# Weighing side chains in a minibinder for a Bacillota hydrolase

The target is a hydrolase from Bacillota.

Target sequence: MDTFMEAYFRELSLKCVSLGFEPRSLVHAVLVGVEAMQNNDGSLSNEERFFQAAGEVIGQGIRDHKPVFREFYLNEFHRVKDEAVQPTPLAAQCIAALKEKGYQLVLATNAIFPREGILARMAWAGLQPEDFALITTYEEFSYAKPNLGYYREILLRIGKQPQDCLMVGNDVTEDMCAAELGMDTFLITDCLINKDNVDISQFTHGTLADFYHYALALPVVGH

Starting binder sequence: MDLGVLGLYGEEPLDITPAEFLAEFEAEEDKGEDDSVETVFAAIRRVVRRAKARYRARVAARQ

Predicted starting complex, target first:
């Protein structure tokens, strides 16, 4: 069974052949663009940084195909759902519980995807965009995880201090670094990413089910 | 508590950074294979499968 990444690149490669790009060169350009977004210094949006870097590889004409890439995320990208995604109702239940208690929600997935791609992934997970005050996207962000600039951009947009925020994520490096700004964190151990084998006992952690119970125990905002 | 995060649950993580992915893909390019869609996808699959194997080995070592 293919992973999300295998399915994603398969569909992207087929689309790129239809546009007349040489498949190897386009995959190379996309990967260079992704790396460039990961290293963005805030001078350009992640979208613009991606196309700048990818265009250096395959030619700046790639910019003329932005509408086609948007269409890809609305259509072909959805074929990835059935091969890679195993949705759980528990994520939506967590969101509902937090929303009921009055918490402001941010979808803080890494801002290296177009909005349409993030919306597709949300739909696959059973999440509603209207439940979130902010969805971080490559169109609007100029840093990527684990750069603290990513988290600073979120805080600025929602008008909150770090100590009033909780970052919930499954990646020790990319998500727990939010604590360096003074945010609380909760490390999700379902599908944990821990590349450096850090002792996770130092973090508040648990399964998504544990986080659901944690969320149920949180105080209601403002009473 | 104004921030939340959600990834795609149920998907097995990859033990690879974007920089590592690029480097491994470039190493596949140096093998002199043709540029057909099938060959390029096979190269991507090899990179992805190695990253999955590293993740599985890391999980097993925690046991």
């Amino acid at each position: 069974m293919d992973t999300f990444m295998e399915a994603y690149f398969r569909e992207l490669s087929l689309k790129c052949v239809s546009l007349g790009f040489e498949p190897r060169s386009l995959v190379h350009a996309v990967l260079v663009g992704v790396e460039a977004m990961q290293n963005n210094d805030g001078s350009l949006s992640n979208e613009e940084r991606f196309f700048q870097a990818a265009g250096e590889v395959i030619g700046q004409g790639i910019r003329d195909h932005k509408p086609v890439f948007r269409e890809f995320y609305l259509n072909e990208f959805h074929r990835v759902k059935d091969e890679a995604v195993q949705p759980t109702p528990l994520a939506a239940q967590c969101i509902a519980a937090l929303k009921e208690k009055g918490y402001q929600l941010v979808l803080a997935t890494n801002a290296i995807f177009p909005r349409e791609g993030i919306l597709a992934r949300m739909a696959w997970a059973g999440l509603q965009p209207e439940d979130f005050a902010l969805i971080t996207t490559y169109e609007e962000f100029s840093y990527a995880k684990p750069n603290l600039g990513y988290y600073r951009e979120i805080l600025l947009r929602i008008g909150k201090q770090p100590q009033d925020c909780l970052m919930v994520g499954n990646d020790v490096t990319e998500d727990m670094c939010a604590a360096e700004l003074g945010m609380d964190t909760f490390l999700i151990t379902d599908c944990l990413i821990n590349k450096d084998n850090v002792d996770i006992s130092q973090f508040t952690h648990g399964t998504l089910a544990d986080f659901y119970h944690y969320a149920l125990a949180l105080p209601v905002v403002g009473h | 508590m104004d921030l939340g995060v959600l990834g795609l649950y149920g998907e097995e993580p990859l033990d690879i950074t974007p920089a590592e992915f690029l480097a491994e893909f470039e190493a596949e390019e140096d093998k002199g294979e043709d540029d057909s869609v099938e060959t390029v996808f096979a190269a991507i699959r090899r990179v992805v499968r190695r990253a999955k194997a590293r993740y599985r080995a890391r999980v097993a070592a925690r046991q």

All structures here are modeled, and every effect on binding is a computed estimate that no experiment has tested.

## Trial 1

What does M1->V + G4->N + T17->W do to the starting binder, our first baseline?

Result: It ranks worse. In the baseline, binder G4 makes a backbone hydrogen bond with target V106, while binder M1 and T17 only graze the surface. The variant cannot be placed reliably, so contacts cannot tell us which loop swap matters.

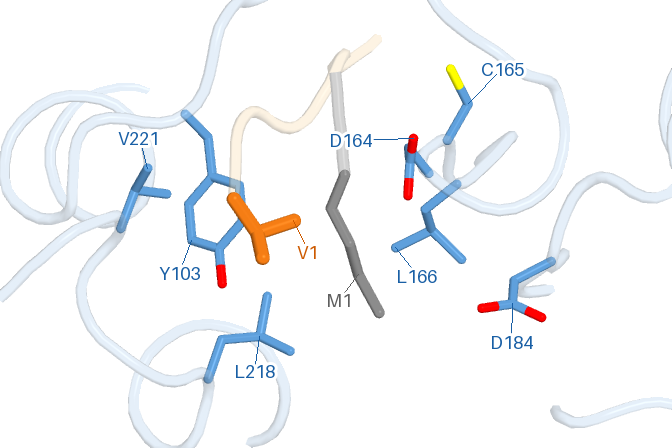
M1->V overlaid on the earlier pose, with the old side chain gray, the new one orange, and target residues including Y103, C165 and L218 blue. Each close-up shows one of several predicted models, with close polar atoms joined by dashes; the text follows the consensus of the predictions, so the two can differ.

## Trial 2

How does the binder fare with V5->N + D15->E?

Result: It ranks better and becomes the baseline. Binder V5 lay against target M167 and G169 and paired with the V168 backbone; asparagine keeps only slight contact. Binder D15 formed a salt bridge with target K195, whereas E15 rests on target I193 and K195 and hydrogen-bonds to the N194 backbone. Glutamate's extra reach may suit this target loop, though neither swap is tested alone.

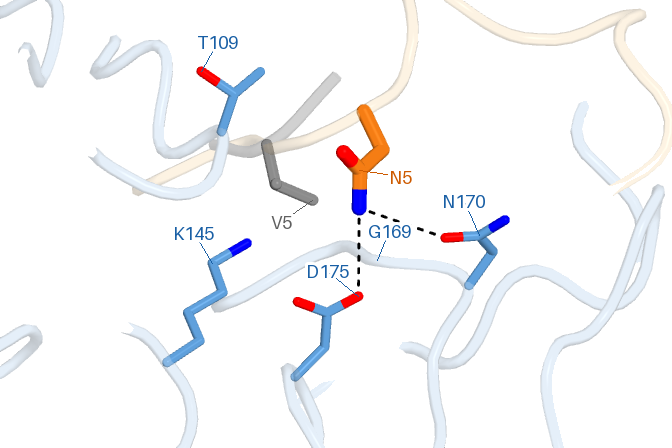
V5->N near target T109, G169 and N170, with the old binder overlaid on the new pose.

## Trial 3

What would you expect from G4->V + R58->Y?

Result: The pair is predicted to be severely damaging. Binder position 4 goes from no stable contact to brushing the target. In helix 2, binder R58 lay against target K195 and N197; tyrosine keeps only N197, adding a hydrogen bond. Binder E20 also loses its salt bridge to target K195, so a looser hold on that lysine may contribute.

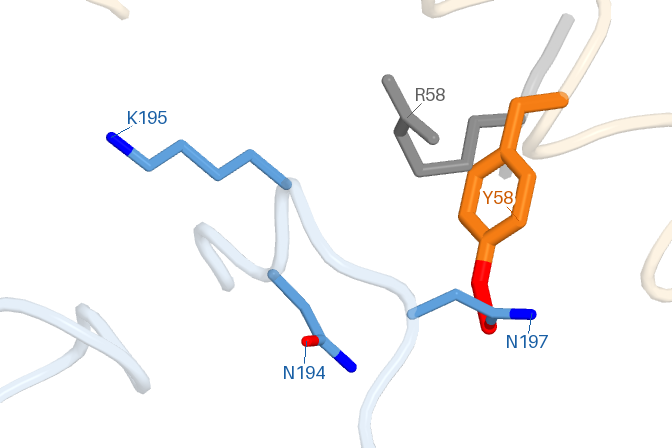
R58->Y beside target N194, K195 and N197.

## Trial 4

Where does P18->N + I44->M, a swap in each helix, leave us?

Result: The variant underperforms in silico. Replacing binder P18 gains hydrogen bonds to target E35 and the L31 backbone but gives up target Q38. Binder I44 touched target F9 and V27, while methionine reaches only F9. The new polar bonds, which compete with water, may not repay the lost packing.

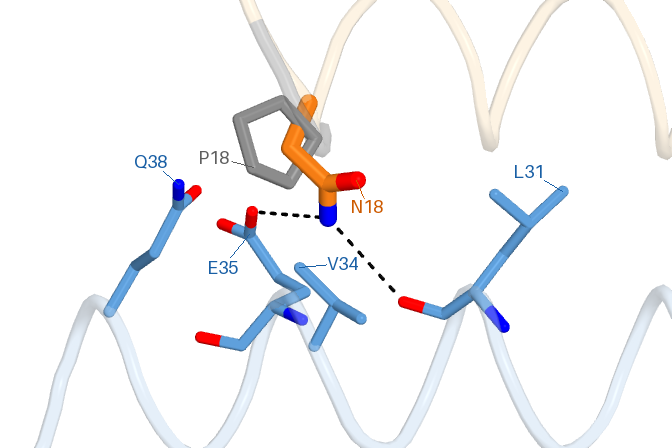
P18->N among target L31, V34, E35 and Q38.

## Trial 5

How about N5->Y + F41->K?

Result: The swaps are predicted to be tolerated, ranking about level, and the baseline stays. Binder Y5 reaches target A91, where asparagine had little contact anywhere. Binder F41 lay against target E6 and R10; lysine forms a salt bridge with target D2 but sits near the positive R10. Attraction and repulsion may roughly cancel.

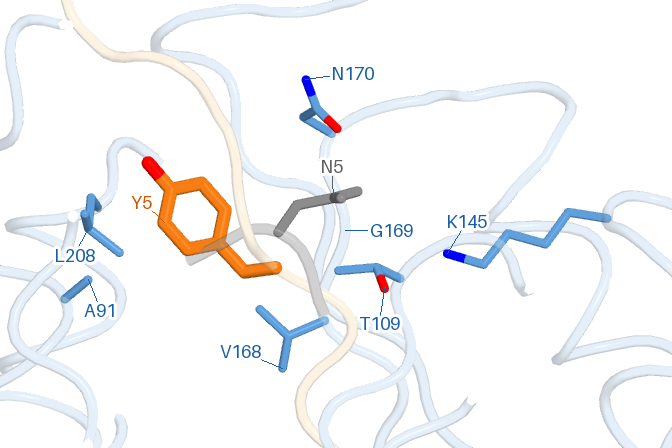
N5->Y with target A91, G169 and N170.

## Trial 6

What follows from L6->S + E29->M?

Result: Together they are predicted to stabilize the complex, and both carry forward. Binder position 6 moves from target L208 to C191, and nearby binder D2 and N5 gain packing, the former on target A108 and T109, the latter on R121. Binder position 29 leans on target R24 before and after. A small polar serine may let the loop settle differently, although helix 1 sheds some packing and methionine's share is unknown.

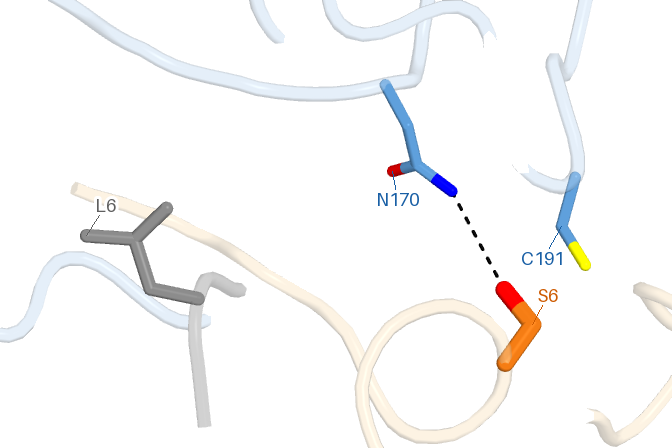
L6->S near target N170 and C191, with the old binder overlaid on the new pose.

## Trial 7

How does E15->K + E20->L + R62->Q compare?

Result: It ranks worse. Binder K15 leaves the target's I193–K195 stretch for salt bridges with target D171 and E174. Leucine cannot keep binder E20's salt bridge to target K195, while binder Q62 settles against target N197. Removing both acids near K195 plausibly costs more than the new pairings return.

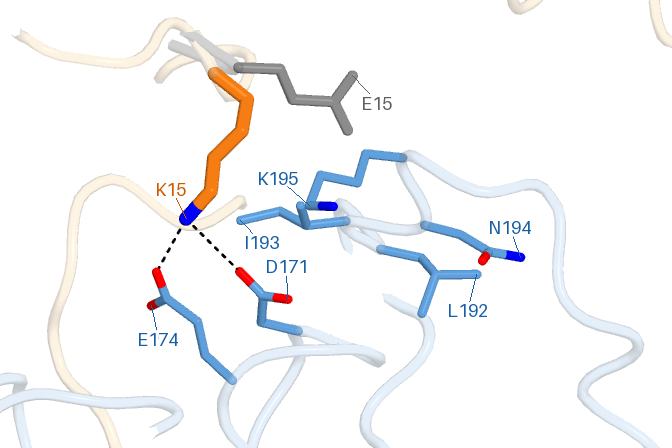
E15->K with target D171, E174, I193 and K195.

## Trial 8

What is your prediction for M1->L + D30->Y?

Result: This pair is predicted to destabilize the complex. Binder L1 keeps methionine's backbone bonds and its contacts with target I95 and V168, but no longer reaches F211. Binder D30 had a salt bridge with target R24, which tyrosine merely skims. Either the shorter hydrophobic side chain or the missing charge could be responsible.

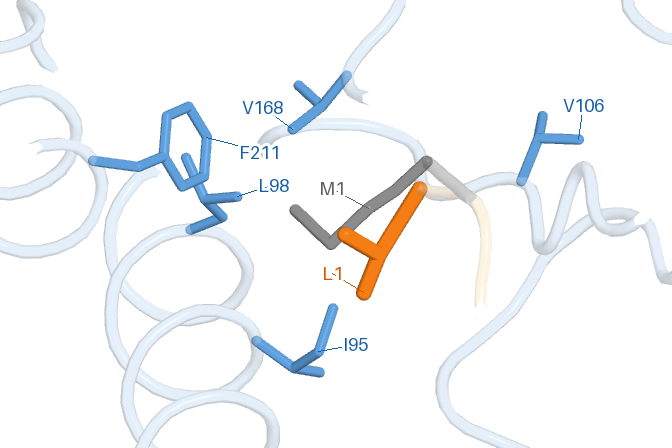
M1->L among target I95, V106, V168 and F211.

## Trial 9

What happens with E15->S + V40->W?

Result: The design ranks far worse. Binder S15 hardly reaches target I193 and K195 and lacks glutamate's bond to N194. Binder V40 sat against target P23 and R24; tryptophan spreads over F9, S13, P23 and V27 and leaves R24. Its bulk may disturb how helix 2 sits, though the shortened residue 15 could also matter.

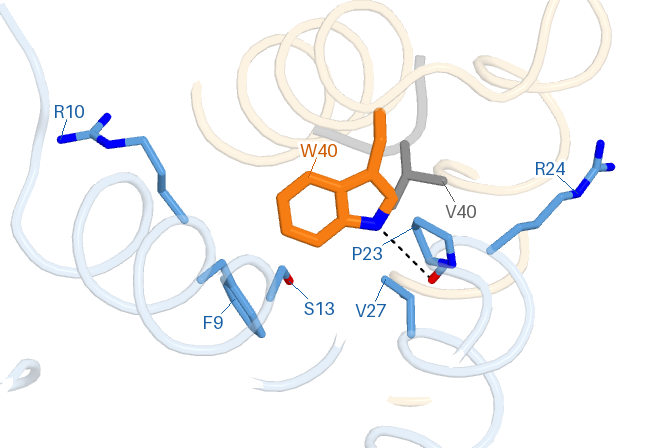
V40->W amid target F9, S13, P23, R24 and V27.

## Trial 10

Does D2->R + N5->S move the ranking, and which way?

Result: It ranks about the same, so the baseline stands. Binder D2 paired with target K145 but lay near the negative D175; arginine pairs with target D171 instead. Serine gives up binder N5's hydrogen bond to target R121. The pose shifts and binder M1 loses its backbone bonds, suggesting that this loop has alternative arrangements of similar merit.

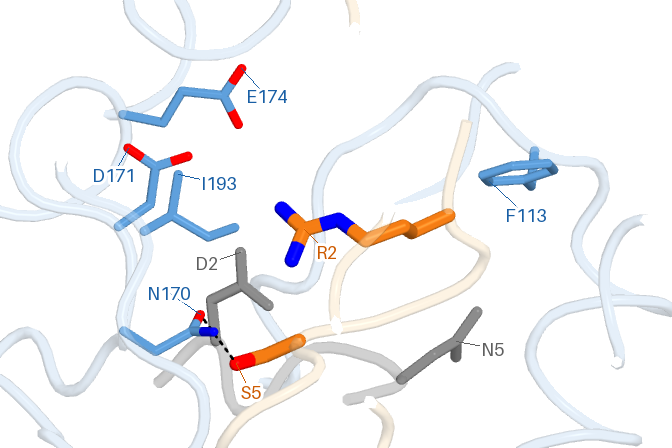
D2->R + N5->S near target N170, D171 and E174, with the old binder overlaid on the new pose.

## Trial 11

What do L8->E + V37->L + F41->N do together?

Result: They outperform the baseline in silico and are all kept. Binder V37 touched target V17, whereas the longer leucine meets target S13, L14 and P23. Binder N41 stays against target R10, as phenylalanine did. Binder E8 loses leucine's backbone bond to target T88, but binder Y9 gains one with target Q86. Leucine's broader packing is a plausible contributor, though it is not isolated.

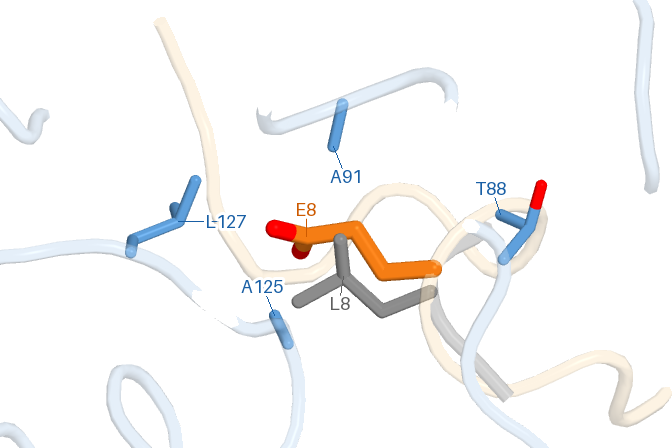
L8->E beside target T88, A91, A125 and L127.

## Trial 12

Where would you place N5->A + K52->I?

Result: The combination ranks worse. Both original side chains made only glancing contact; now binder A5 nestles against target G169 and I188, and binder I52 against target T3. Meanwhile, binder Y9 loses its hold on target V85 and Q86. The local gains do not explain the drop, which may come from changes farther along the loop.

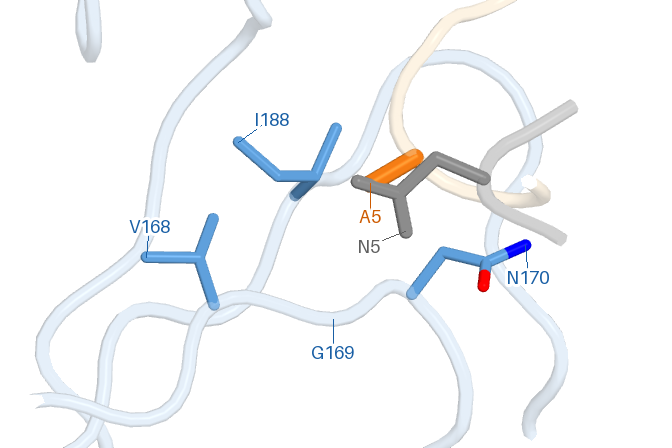
N5->A with target V168, G169, N170 and I188.

## Trial 13

What comes of D2->S + R45->A?

Result: The pair is predicted to be tolerated, with no clear change, and is not carried forward. Binder S2 keeps the backbone bond to target V168, losing both the attraction to target K145 and the repulsion from D175, which may offset each other. Binder A45 still touches target E6, as arginine did.

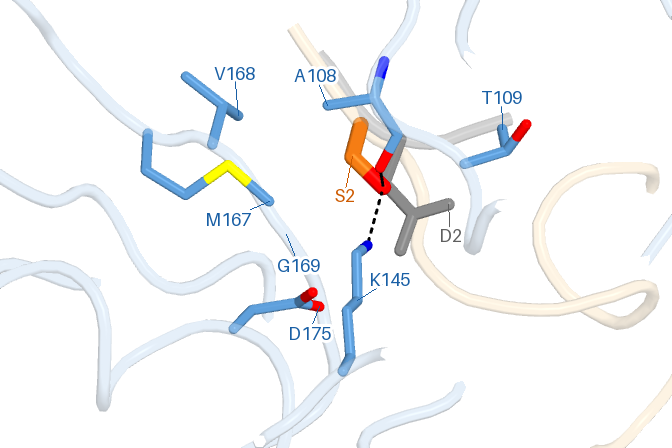
D2->S near target K145, V168 and D175.

## Trial 14

How does the design respond to F21->T + V40->Y?

Result: It underperforms by a wide margin in silico. Binder T21 retains phenylalanine's partners, target M5 and L31, with less nonpolar surface to offer. Binder Y40, like tryptophan earlier, extends to target F9, S13 and V27 and leaves R24, while binder E26 loses target H28. Both large rings at position 40 accompany steep drops, suggesting a size limit, although each comes with another swap.

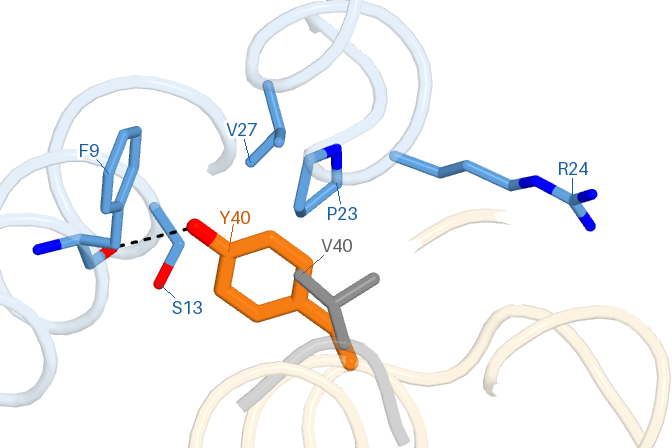
V40->Y amid target F9, S13, P23, R24 and V27.

## Trial 15

What should we expect of P13->R + E15->H?

Result: These swaps are predicted to be damaging. Binder P13 lay against target C191 and I193; arginine keeps only I193. Binder H15 touches target K195 but loses I193 and the bond to the N194 backbone. Once more, a poorer fit along this target loop is a likely cause.

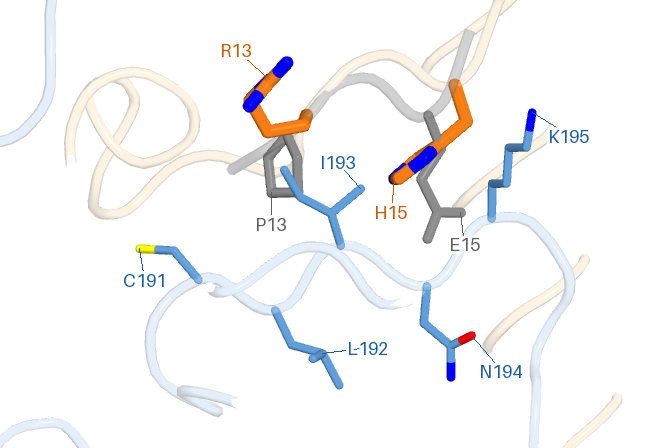
P13->R + E15->H along target C191, I193, N194 and K195.

## Trial 16

What is the effect of M1->Y + G10->A + V48->W?

Result: The set is predicted to destabilize the complex greatly. Binder Y1 abandons target I95 and the backbone bonds with V106 and A108, landing on target Y103 and L218 as the pose shifts. Binder A10 gains contact with target Q86, and binder position 48 moves from target E6 to M5. Either ring may be too bulky for the earlier arrangement.

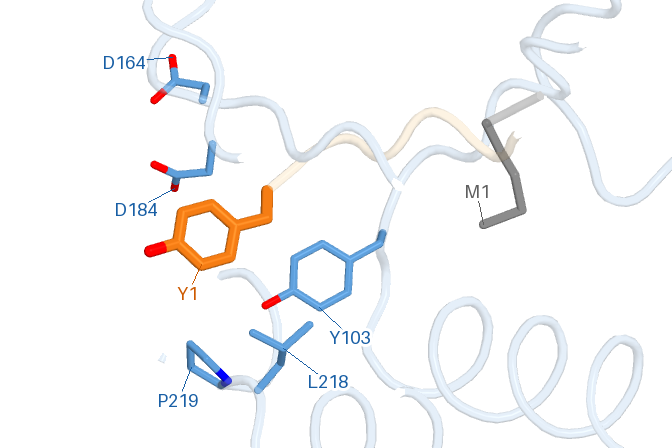
M1->Y near target Y103, D164 and L218, with the old binder overlaid on the new pose.

## What the target wants

The best design is that of trial 11, which ranks far better than the start and has a confidently predicted interface. It carries V5->N + L6->S + L8->E + D15->E + E29->M + V37->L + F41->N.

Final binder sequence: MDLGNSGEYGEEPLEITPAEFLAEFEAEMDKGEDDSLETVNAAIRRVVRRAKARYRARVAARQ

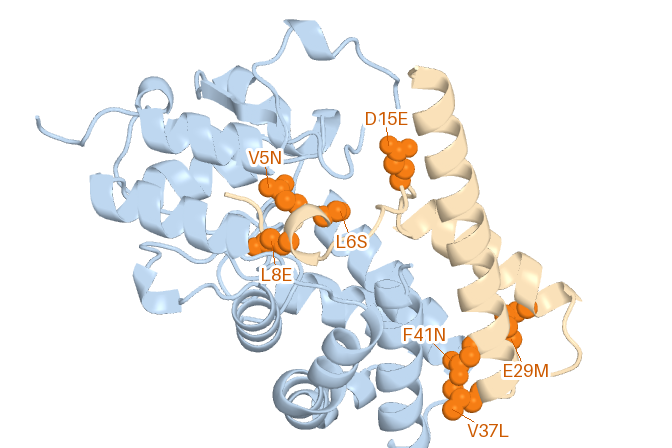
The final complex, with the target pale blue, the binder pale orange, and side chains that differ from the start as orange spheres.

Because the swaps come in groups, preferences at single positions are inferences. In the binder's opening loop, the predictions favor methionine at 1, against target I95, with proline at 13 and glutamate at 15 along target C191–K195.

Across the helices, they favor nonpolar binder F21, L22 and F25 over target M5, V27 and L31, leucine at 37 and compact valine at 40 by target P23, and isoleucine at 44 on target F9. Acidic binder E26, D30 and D35 complement target R24. Binder positions 2, 41 and 45 appear more forgiving.

The predictions disfavor large aromatics at binder position 40, and possibly at 1 and 48, as well as replacing E15 or removing the acids that pair with target R24 and K195.